Interviewer: Which surface of the target, enamine/imine deaminase, does this nanobody cover?

The target sequence: MSNRINISSGSEWEPKIGYSRAVRIGNQVAVSGTTAPGETLNDQTRAALDTIKAALEEAGASLGDVIRTRMYLRDMSQWEQAALAHGEVFGDIRPATTILEVSSLIDPALLIEIEADAVLS

The starting nanobody: QVQLVESGGGLVQAGDSLRLACAASGITDKNYNSGWFRQAPGKEREYIARILGYDGKTYYADSVKGRYTISRDNAKNTAYLQMNSLKPEDTANYYCAAYVYSDYGFSGAYTVYWGQGTQVTVSS

Co-folded model of the target and the binder:
């Protein structure tokens, strides 16, 4: 049986609602939906991706292992800001990517939430 | 502003011990996580250890398990890395990290802050 590693953010909400920052089983890593503060969608996207990078590293993975990203936007008319920030990080990695518009995130100041899946070789 | 300052690095011989410290300032919520990473010249940054702010649980990379111990003094807002039985392959720049939960923490968001690093050199 492959080892299971639950990476914790340290948030008190993790035990209350039963989630983890990331979960690794064997060579697969799932990183939870991630938001970050920032003035613009580009700023929030870059900061969220940096947070995802740190979570992957704690799981023994890297951005190069990412095969899937999903970006959930508050406002699809701004999609290019998120897409360009994503491209700066993943330009050579090119994961399978989804961009969707959602009616809300947990707080009105949040413009994007990002999740990622990784597979180590 | 959040600042992390590492100290305690230096030149030692194989088999020696060192204790690194990471003093954090500018963090209002004490439930942040602390971590240590290292980077040798020409290599990718490697995760070493972390300690969770919420419950104090510790985690270690396999490469250092049994030799390194992470701890934290919440009163001094300082994380420590005790490194024992050092080997030449442990030579690297050691960075501390703070994972500070944002005001939107319910969504799992946090910001990662990095120190500037402290060099550890282990000679044969």
């Amino acid at each position: 049986m492959s080892n299971r590693i639950n990476i914790s953010s340290g948030s008190e909400w993790e035990p209350k609602i039963g989630y983890s920052r990331a979960v690794r089983i064997g060579n697969q890593v799932a990183v939870s939906g991630t938001t970050a503060p920032g003035e613009t969608l580009n700023d929030q996207t870059r900061a969220a991706l940096d947070t995802i990078k740190a979570a992957l590293e704690e799981a023994g993975a890297s951005l190069g292992d990412v095969i899937r990203t999903r970006m959930y936007l508050r406002d699809m008319s701004q999609w290019e800001q998120a897409a360009l920030a994503h491209g700066e990080v993943f330009g050579d990695i090119r994961p399978a990517t989804t961009i969707l518009e959602v009616s809300s995130l947990i707080d009105p100041a949040l413009l994007i939430e990002i999740e990622a899946d990784a597979v180590l070789s | 502003q959040v600042q992390l300052v590492e100290s305690g690095g230096g030149l030692v011989q194989a088999g020696d011990s060192l204790r690194l410290a990471c003093a954090a300032s500018g963090i209002t919520d004490k439930n942040y996580n602390s971590g240590w990473f290292r980077q040798a010249p020409g290599k990718e940054r490697e995760y070493i250890a972390r300690i969770l702010g919420y419950d104090g649980k510790t985690y270690y990379a396999d490469s250092v398990k049994g030799r390194y111990t992470i701890s934290r003094d919440n009163a001094k807002n300082t994380a420590y890395l005790q490194m024992n039985s050092l080997k030449p392959e442990d030579t690297a720049n050691y960075y501390c990290a703070a994972y500070v939960y944002s005001d939107y923490g319910f969504s799992g968001a946090y910001t990662v802050y990095w120190g500037q690093g402290t060099q550890v050199t282990v000679s044969s």

Designer: It covers the target helix bearing T51, E57 and E58, and loops around S9, T35 and D107. All structures and binding effects here are computed, with none measured experimentally. Nanobody numbering is sequential.

Interviewer: What does F106->Y/Y110->E do in the nanobody's CDR3?

Designer: Predicted affinity increases greatly, making this the current lead. Y106 keeps target I17 and I106, adding W13 and a backbone hydrogen bond to Y19. E110 retains its backbone bond to target T51 but loses the ring's packing against T51 and R21. An acid may suit that arginine's surroundings, though neither mutation is isolated.

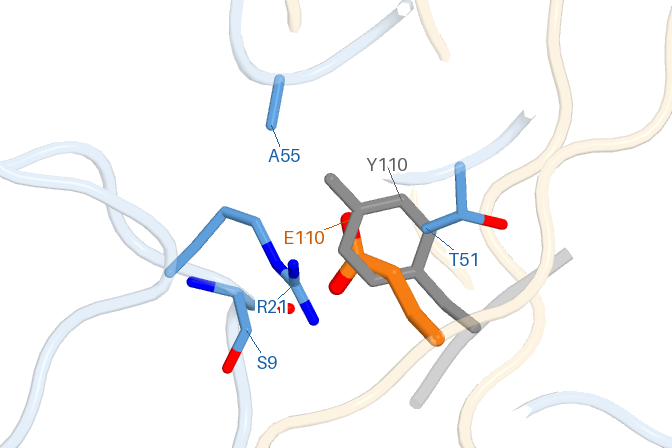
Y110->E is shown near target S9, R21 and T51, with the old side chain gray, the new orange and the target blue. These views use one predicted model apiece and draw its polar contacts as dashes; the description keeps to bonds found in a majority of the models.

Interviewer: And L52->Y in CDR2?

Designer: It ranks far lower. Leucine rests against target G10; tyrosine also reaches S8 and hydrogen-bonds to its backbone. These added contacts don't explain the drop.

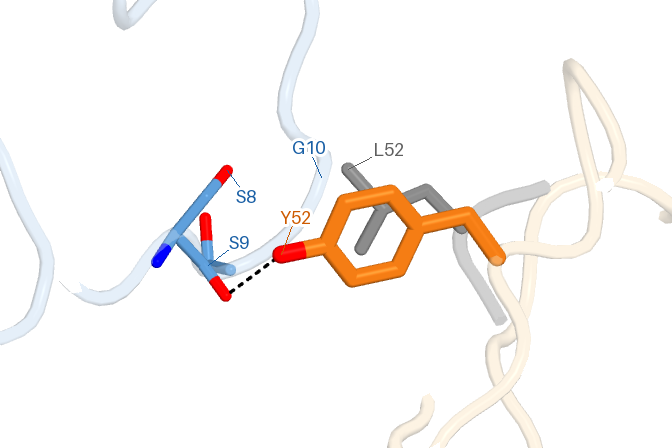
L52->Y appears beside target S8, S9 and G10.

Interviewer: What about R50->K, also in CDR2?

Designer: This is a much better predicted binder and becomes the current lead. Lysine preserves the bond to target S8's backbone and the salt bridge to E58, while adding packing against E58. Binder Y99 gains a hydrogen bond to that glutamate too, so the slimmer cation may fit better.

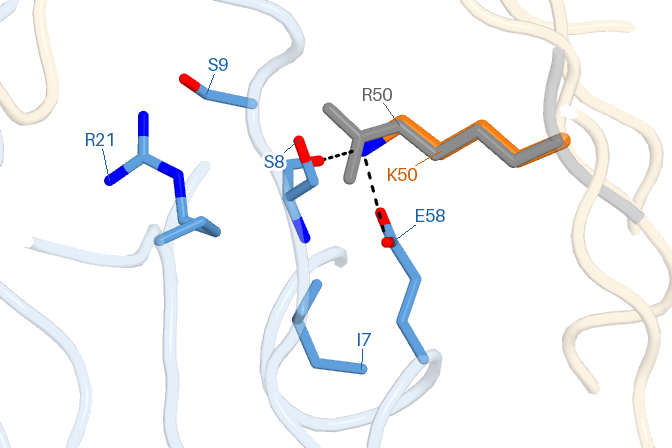
R50->K is drawn with target S8, R21 and E58.

Interviewer: How does K50->R/E110->V fare?

Designer: Predicted affinity decreases sharply. The nanobody shifts, and the salt bridges to target E58 and R21 disappear. Valine adds contact with target A54, probably poor compensation for the lost charge pairs.

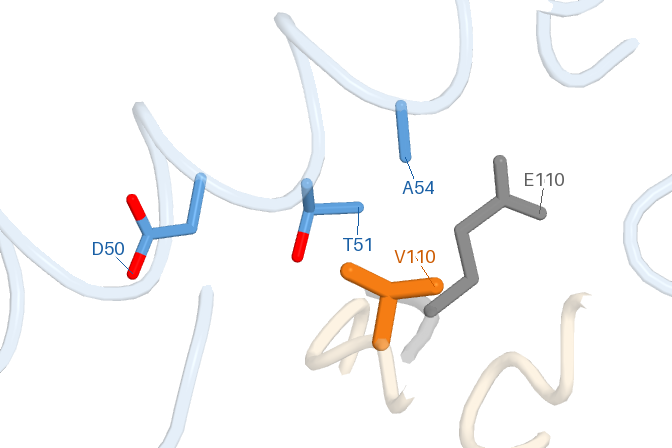
E110->V is shown near target T51 and A54, with the old binder laid onto the new pose.

Interviewer: And Y54->Q/E110->V?

Designer: That pair ranks lower. The pose moves, and CDR2 residue 54 trades target E12 for S8, G10 and a hydrogen bond to S11's backbone. Valine again cannot pair with target R21, a plausible cost that this round doesn't isolate.

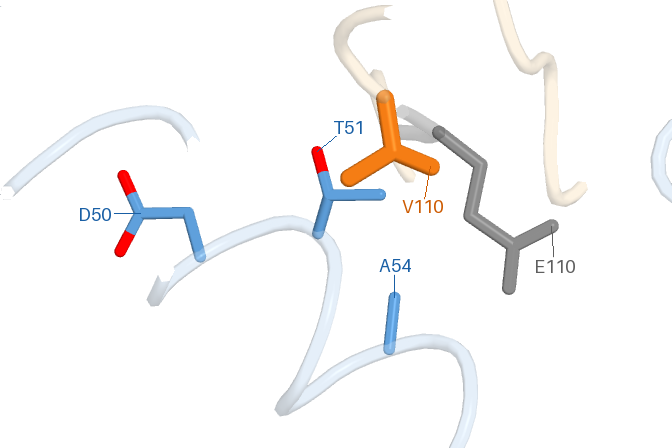
E110->V appears by target D50, T51 and A54, with the old binder overlaid on the new pose.

Interviewer: What happens with T111->M in CDR3?

Designer: It is expected to hurt badly. Threonine only grazes target P37 and T51, and with methionine the nanobody cannot be placed reliably. Perhaps the longer chain lacks room.

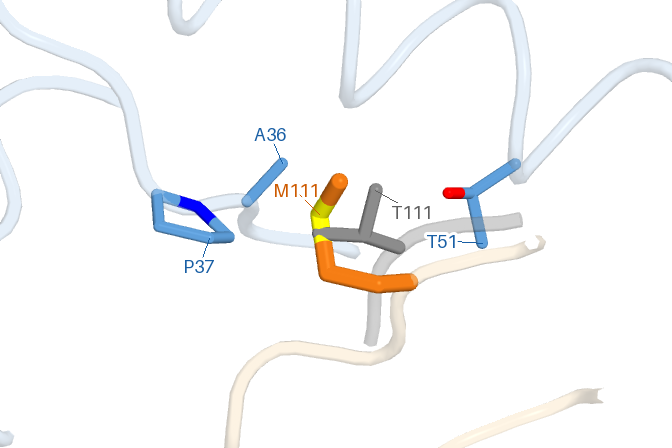
T111->M is drawn beside target A36, P37 and T51.

Interviewer: How about N33->D/L52->N, in CDR1 and CDR2?

Designer: A weaker binder is expected. Residue 33 loses its hydrogen bond to target S9's backbone, and residue 52 its packing on target G10. Either loss could loosen the hold on this loop.

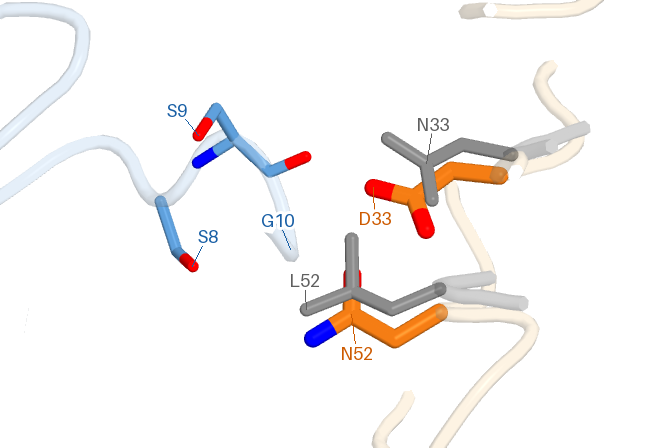
N33->D/L52->N is shown with target S8, S9 and G10.

Interviewer: And K50->N/Y54->R?

Designer: It ranks far lower, with no dependable pose. The current lead uses these positions to contact target S8, E58 and E12. Neutral asparagine cannot supply lysine's salt bridge, although the arginine may also contribute.

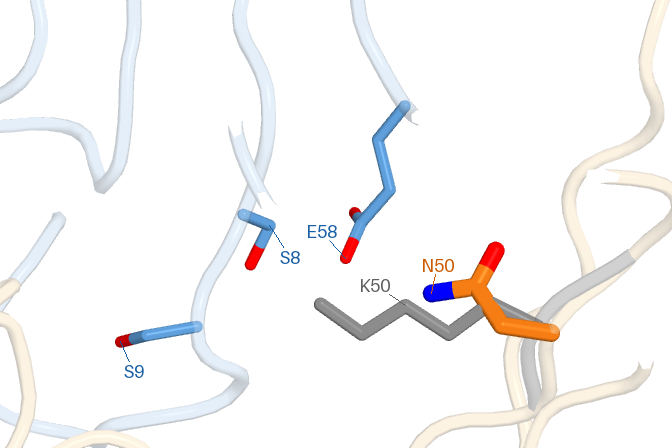
K50->N is laid onto the earlier pose beside target S8, S9 and E58.

Interviewer: What does Y106->L/G108->L do in CDR3?

Designer: Predicted affinity decreases steeply, and the binding geometry becomes uncertain. Y106 lies against target I17, Y19 and I106 in the current lead, while G108 skims T35. Removing the ring or crowding the glycine's site could each be responsible.

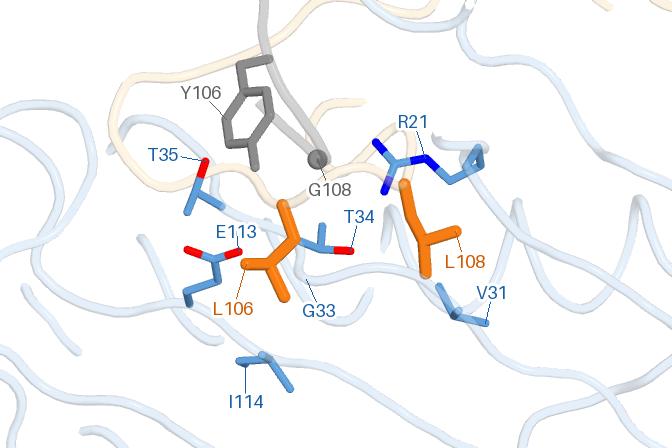
Y106->L/G108->L is overlaid on the earlier pose near target R21, G33 and T35.

Interviewer: And Y104->F/G108->S?

Designer: That is a much poorer predicted binder, without a trustworthy placement. Y104 sits against target I106, D107 and L110. Phenylalanine removes its hydroxyl and serine restricts the backbone at 108, but their effects can't be separated.

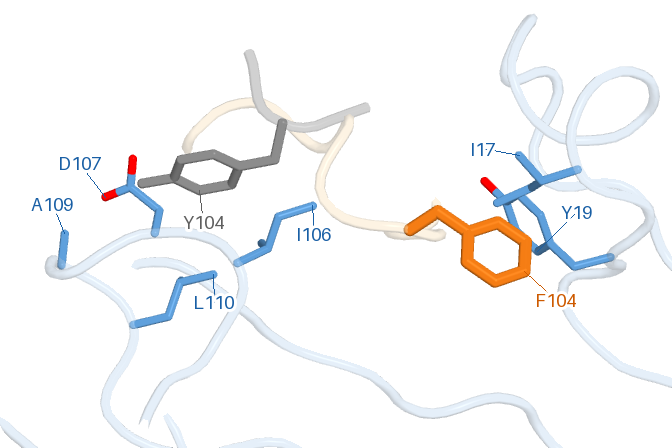
Y104->F is placed on the earlier pose with target I106, D107 and L110.

Interviewer: What about Y54->H/E110->V?

Designer: It ranks far below the current lead. The original residues touch target E12 and pair with R21; the variant's contacts are too uncertain to read. Losing the acid may matter, but valine is never examined alone.

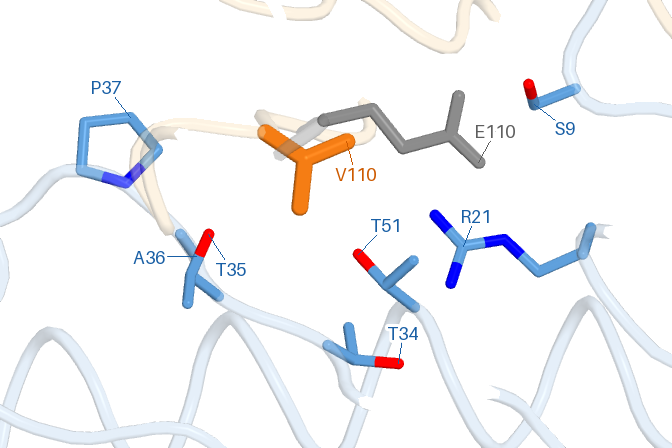
E110->V is laid onto the earlier pose near target R21, T35 and T51.

Interviewer: How does L52->I/G105->R compare?

Designer: Predicted affinity decreases. Isoleucine keeps the contact with target G10, while the CDR3 arginine merely brushes target W13 and I106. Binder Y99 loses its packing on target E58, suggesting an indirect cost.

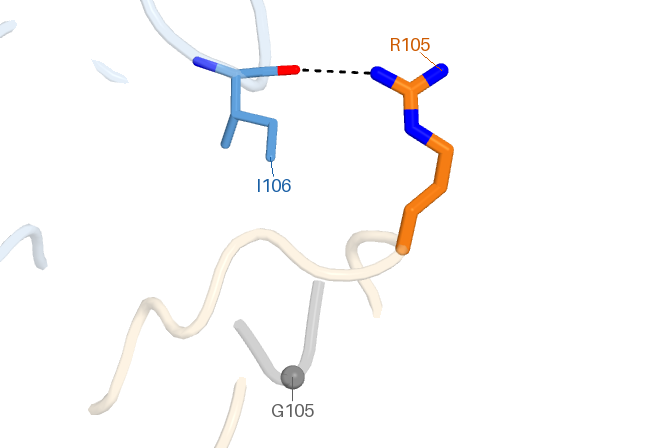
G105->R appears near target I106, with the old binder laid onto the new pose.

Interviewer: And Y101->Q/S107->V in CDR3?

Designer: It ranks higher and becomes the current lead. Residue 101 hardly meets target S9 either way. Serine 107 only skims target T35 and E113, whereas valine settles against I17 and Y19, as binder Y106 gives up I17. That hydrophobic fit is a likely explanation, though the mutations come together.

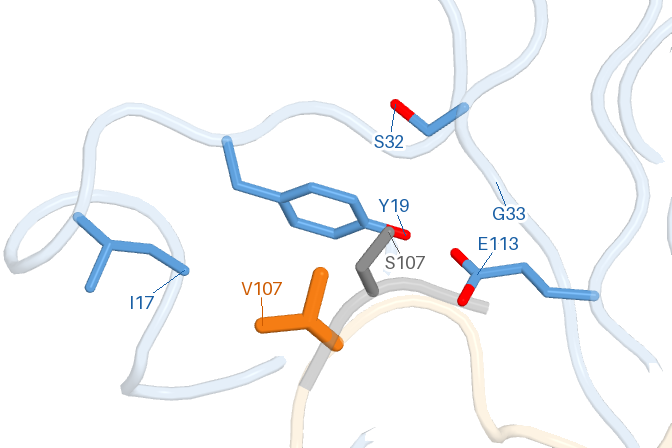
S107->V is shown with target I17, Y19 and E113.

Interviewer: What does A109->D do in the same loop?

Designer: A much weaker binder is expected. Alanine lightly touches target R21 and T35; aspartate grazes T35 and A36 without forming a salt bridge. Binder Y104 also loses target L110. An unpaired charge may unsettle the loop.

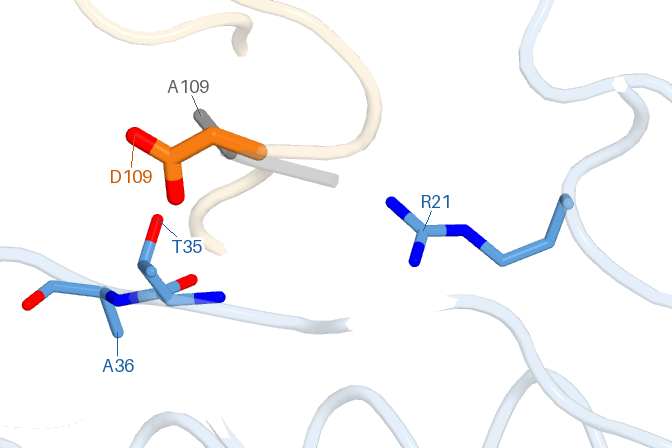
Binder A109->D is drawn beside target R21, T35 and A36.

Interviewer: And L52->M?

Designer: It is expected to hurt. Packing moves from target G10 to S8, so leucine's shape may simply match this loop better.

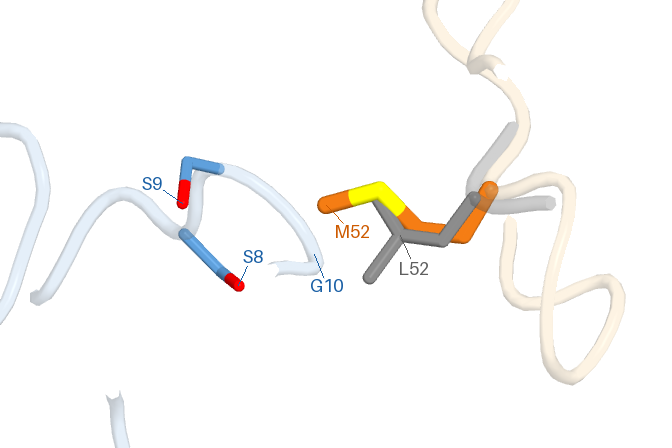
L52->M appears with target S8, S9 and G10.

Interviewer: How about A109->V/V112->A in CDR3?

Designer: The design ranks much lower and has no reliable pose. Valine adds bulk near target R21 and T35, while alanine shortens a side chain resting on target T51. Crowding, lost packing or both could explain it.

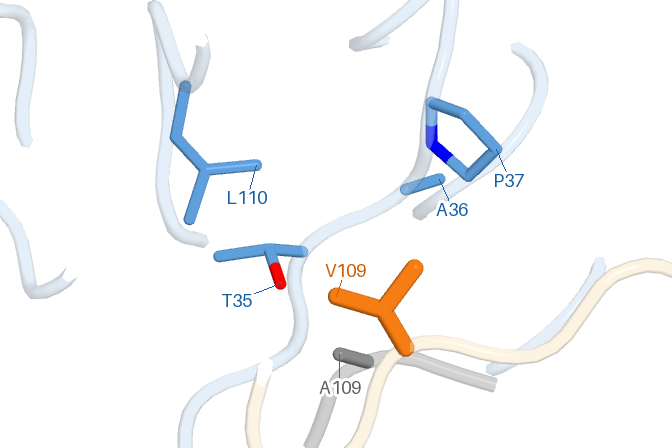
Binder A109->V is shown near target T35, P37 and L110.

Interviewer: And Y99->K/A109->T, also in CDR3?

Designer: Predicted affinity decreases greatly. Lysine replaces tyrosine's hydrogen bond and packing at target E58 with a salt bridge. Threonine scarcely touches target T35, and binder G108 loses its backbone bond there. The new charge pair apparently doesn't compensate.

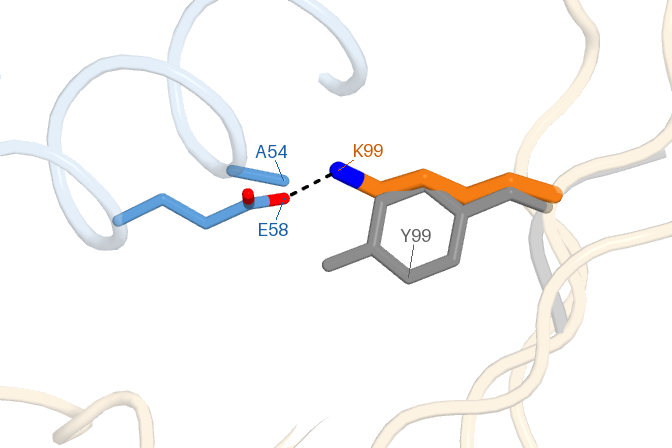
Y99->K is drawn with target A54 and E58.

Interviewer: Which design ranks highest overall?

Designer: The one carrying R50->K/Y101->Q/F106->Y/S107->V/Y110->E, a far better predicted binder than the start, with a confidently modelled interface.

Its sequence: QVQLVESGGGLVQAGDSLRLACAASGITDKNYNSGWFRQAPGKEREYIAKILGYDGKTYYADSVKGRYTISRDNAKNTAYLQMNSLKPEDTANYYCAAYVQSDYGYVGAETVYWGQGTQVTVSS

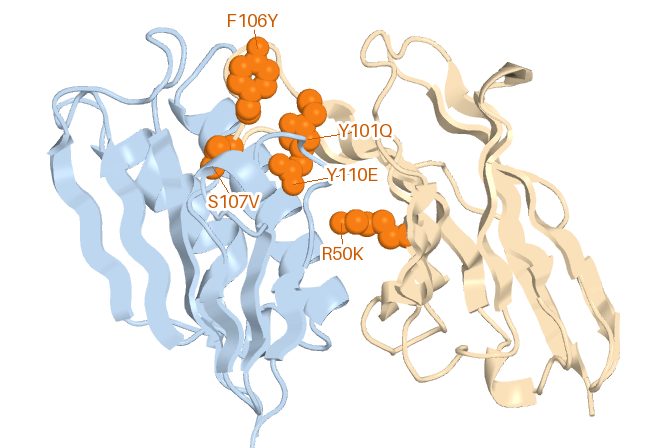
The final complex shows the target pale blue, the binder pale orange and the changed side chains as orange spheres.

Interviewer: What does this target want from a binder?

Designer: The predictions favor complementary charges: binder K50, in preference to arginine, against target E58, binder R45 against target E57, and binder E110 against target R21. They also favor tyrosines at binder 99, on target E58, and 104, by target L110, with compact valines at binder 107, on target I17 and Y19, and 112, on target T51.

Along the target's S8 to G10 loop, they favor keeping binder N33 and L52; tyrosine and methionine at 52 each rank lower. Near target T35 and P37, they favor leaving binder G108, A109 and T111 small and uncharged. Every variant enlarging one of these ranks far lower, though often alongside another mutation.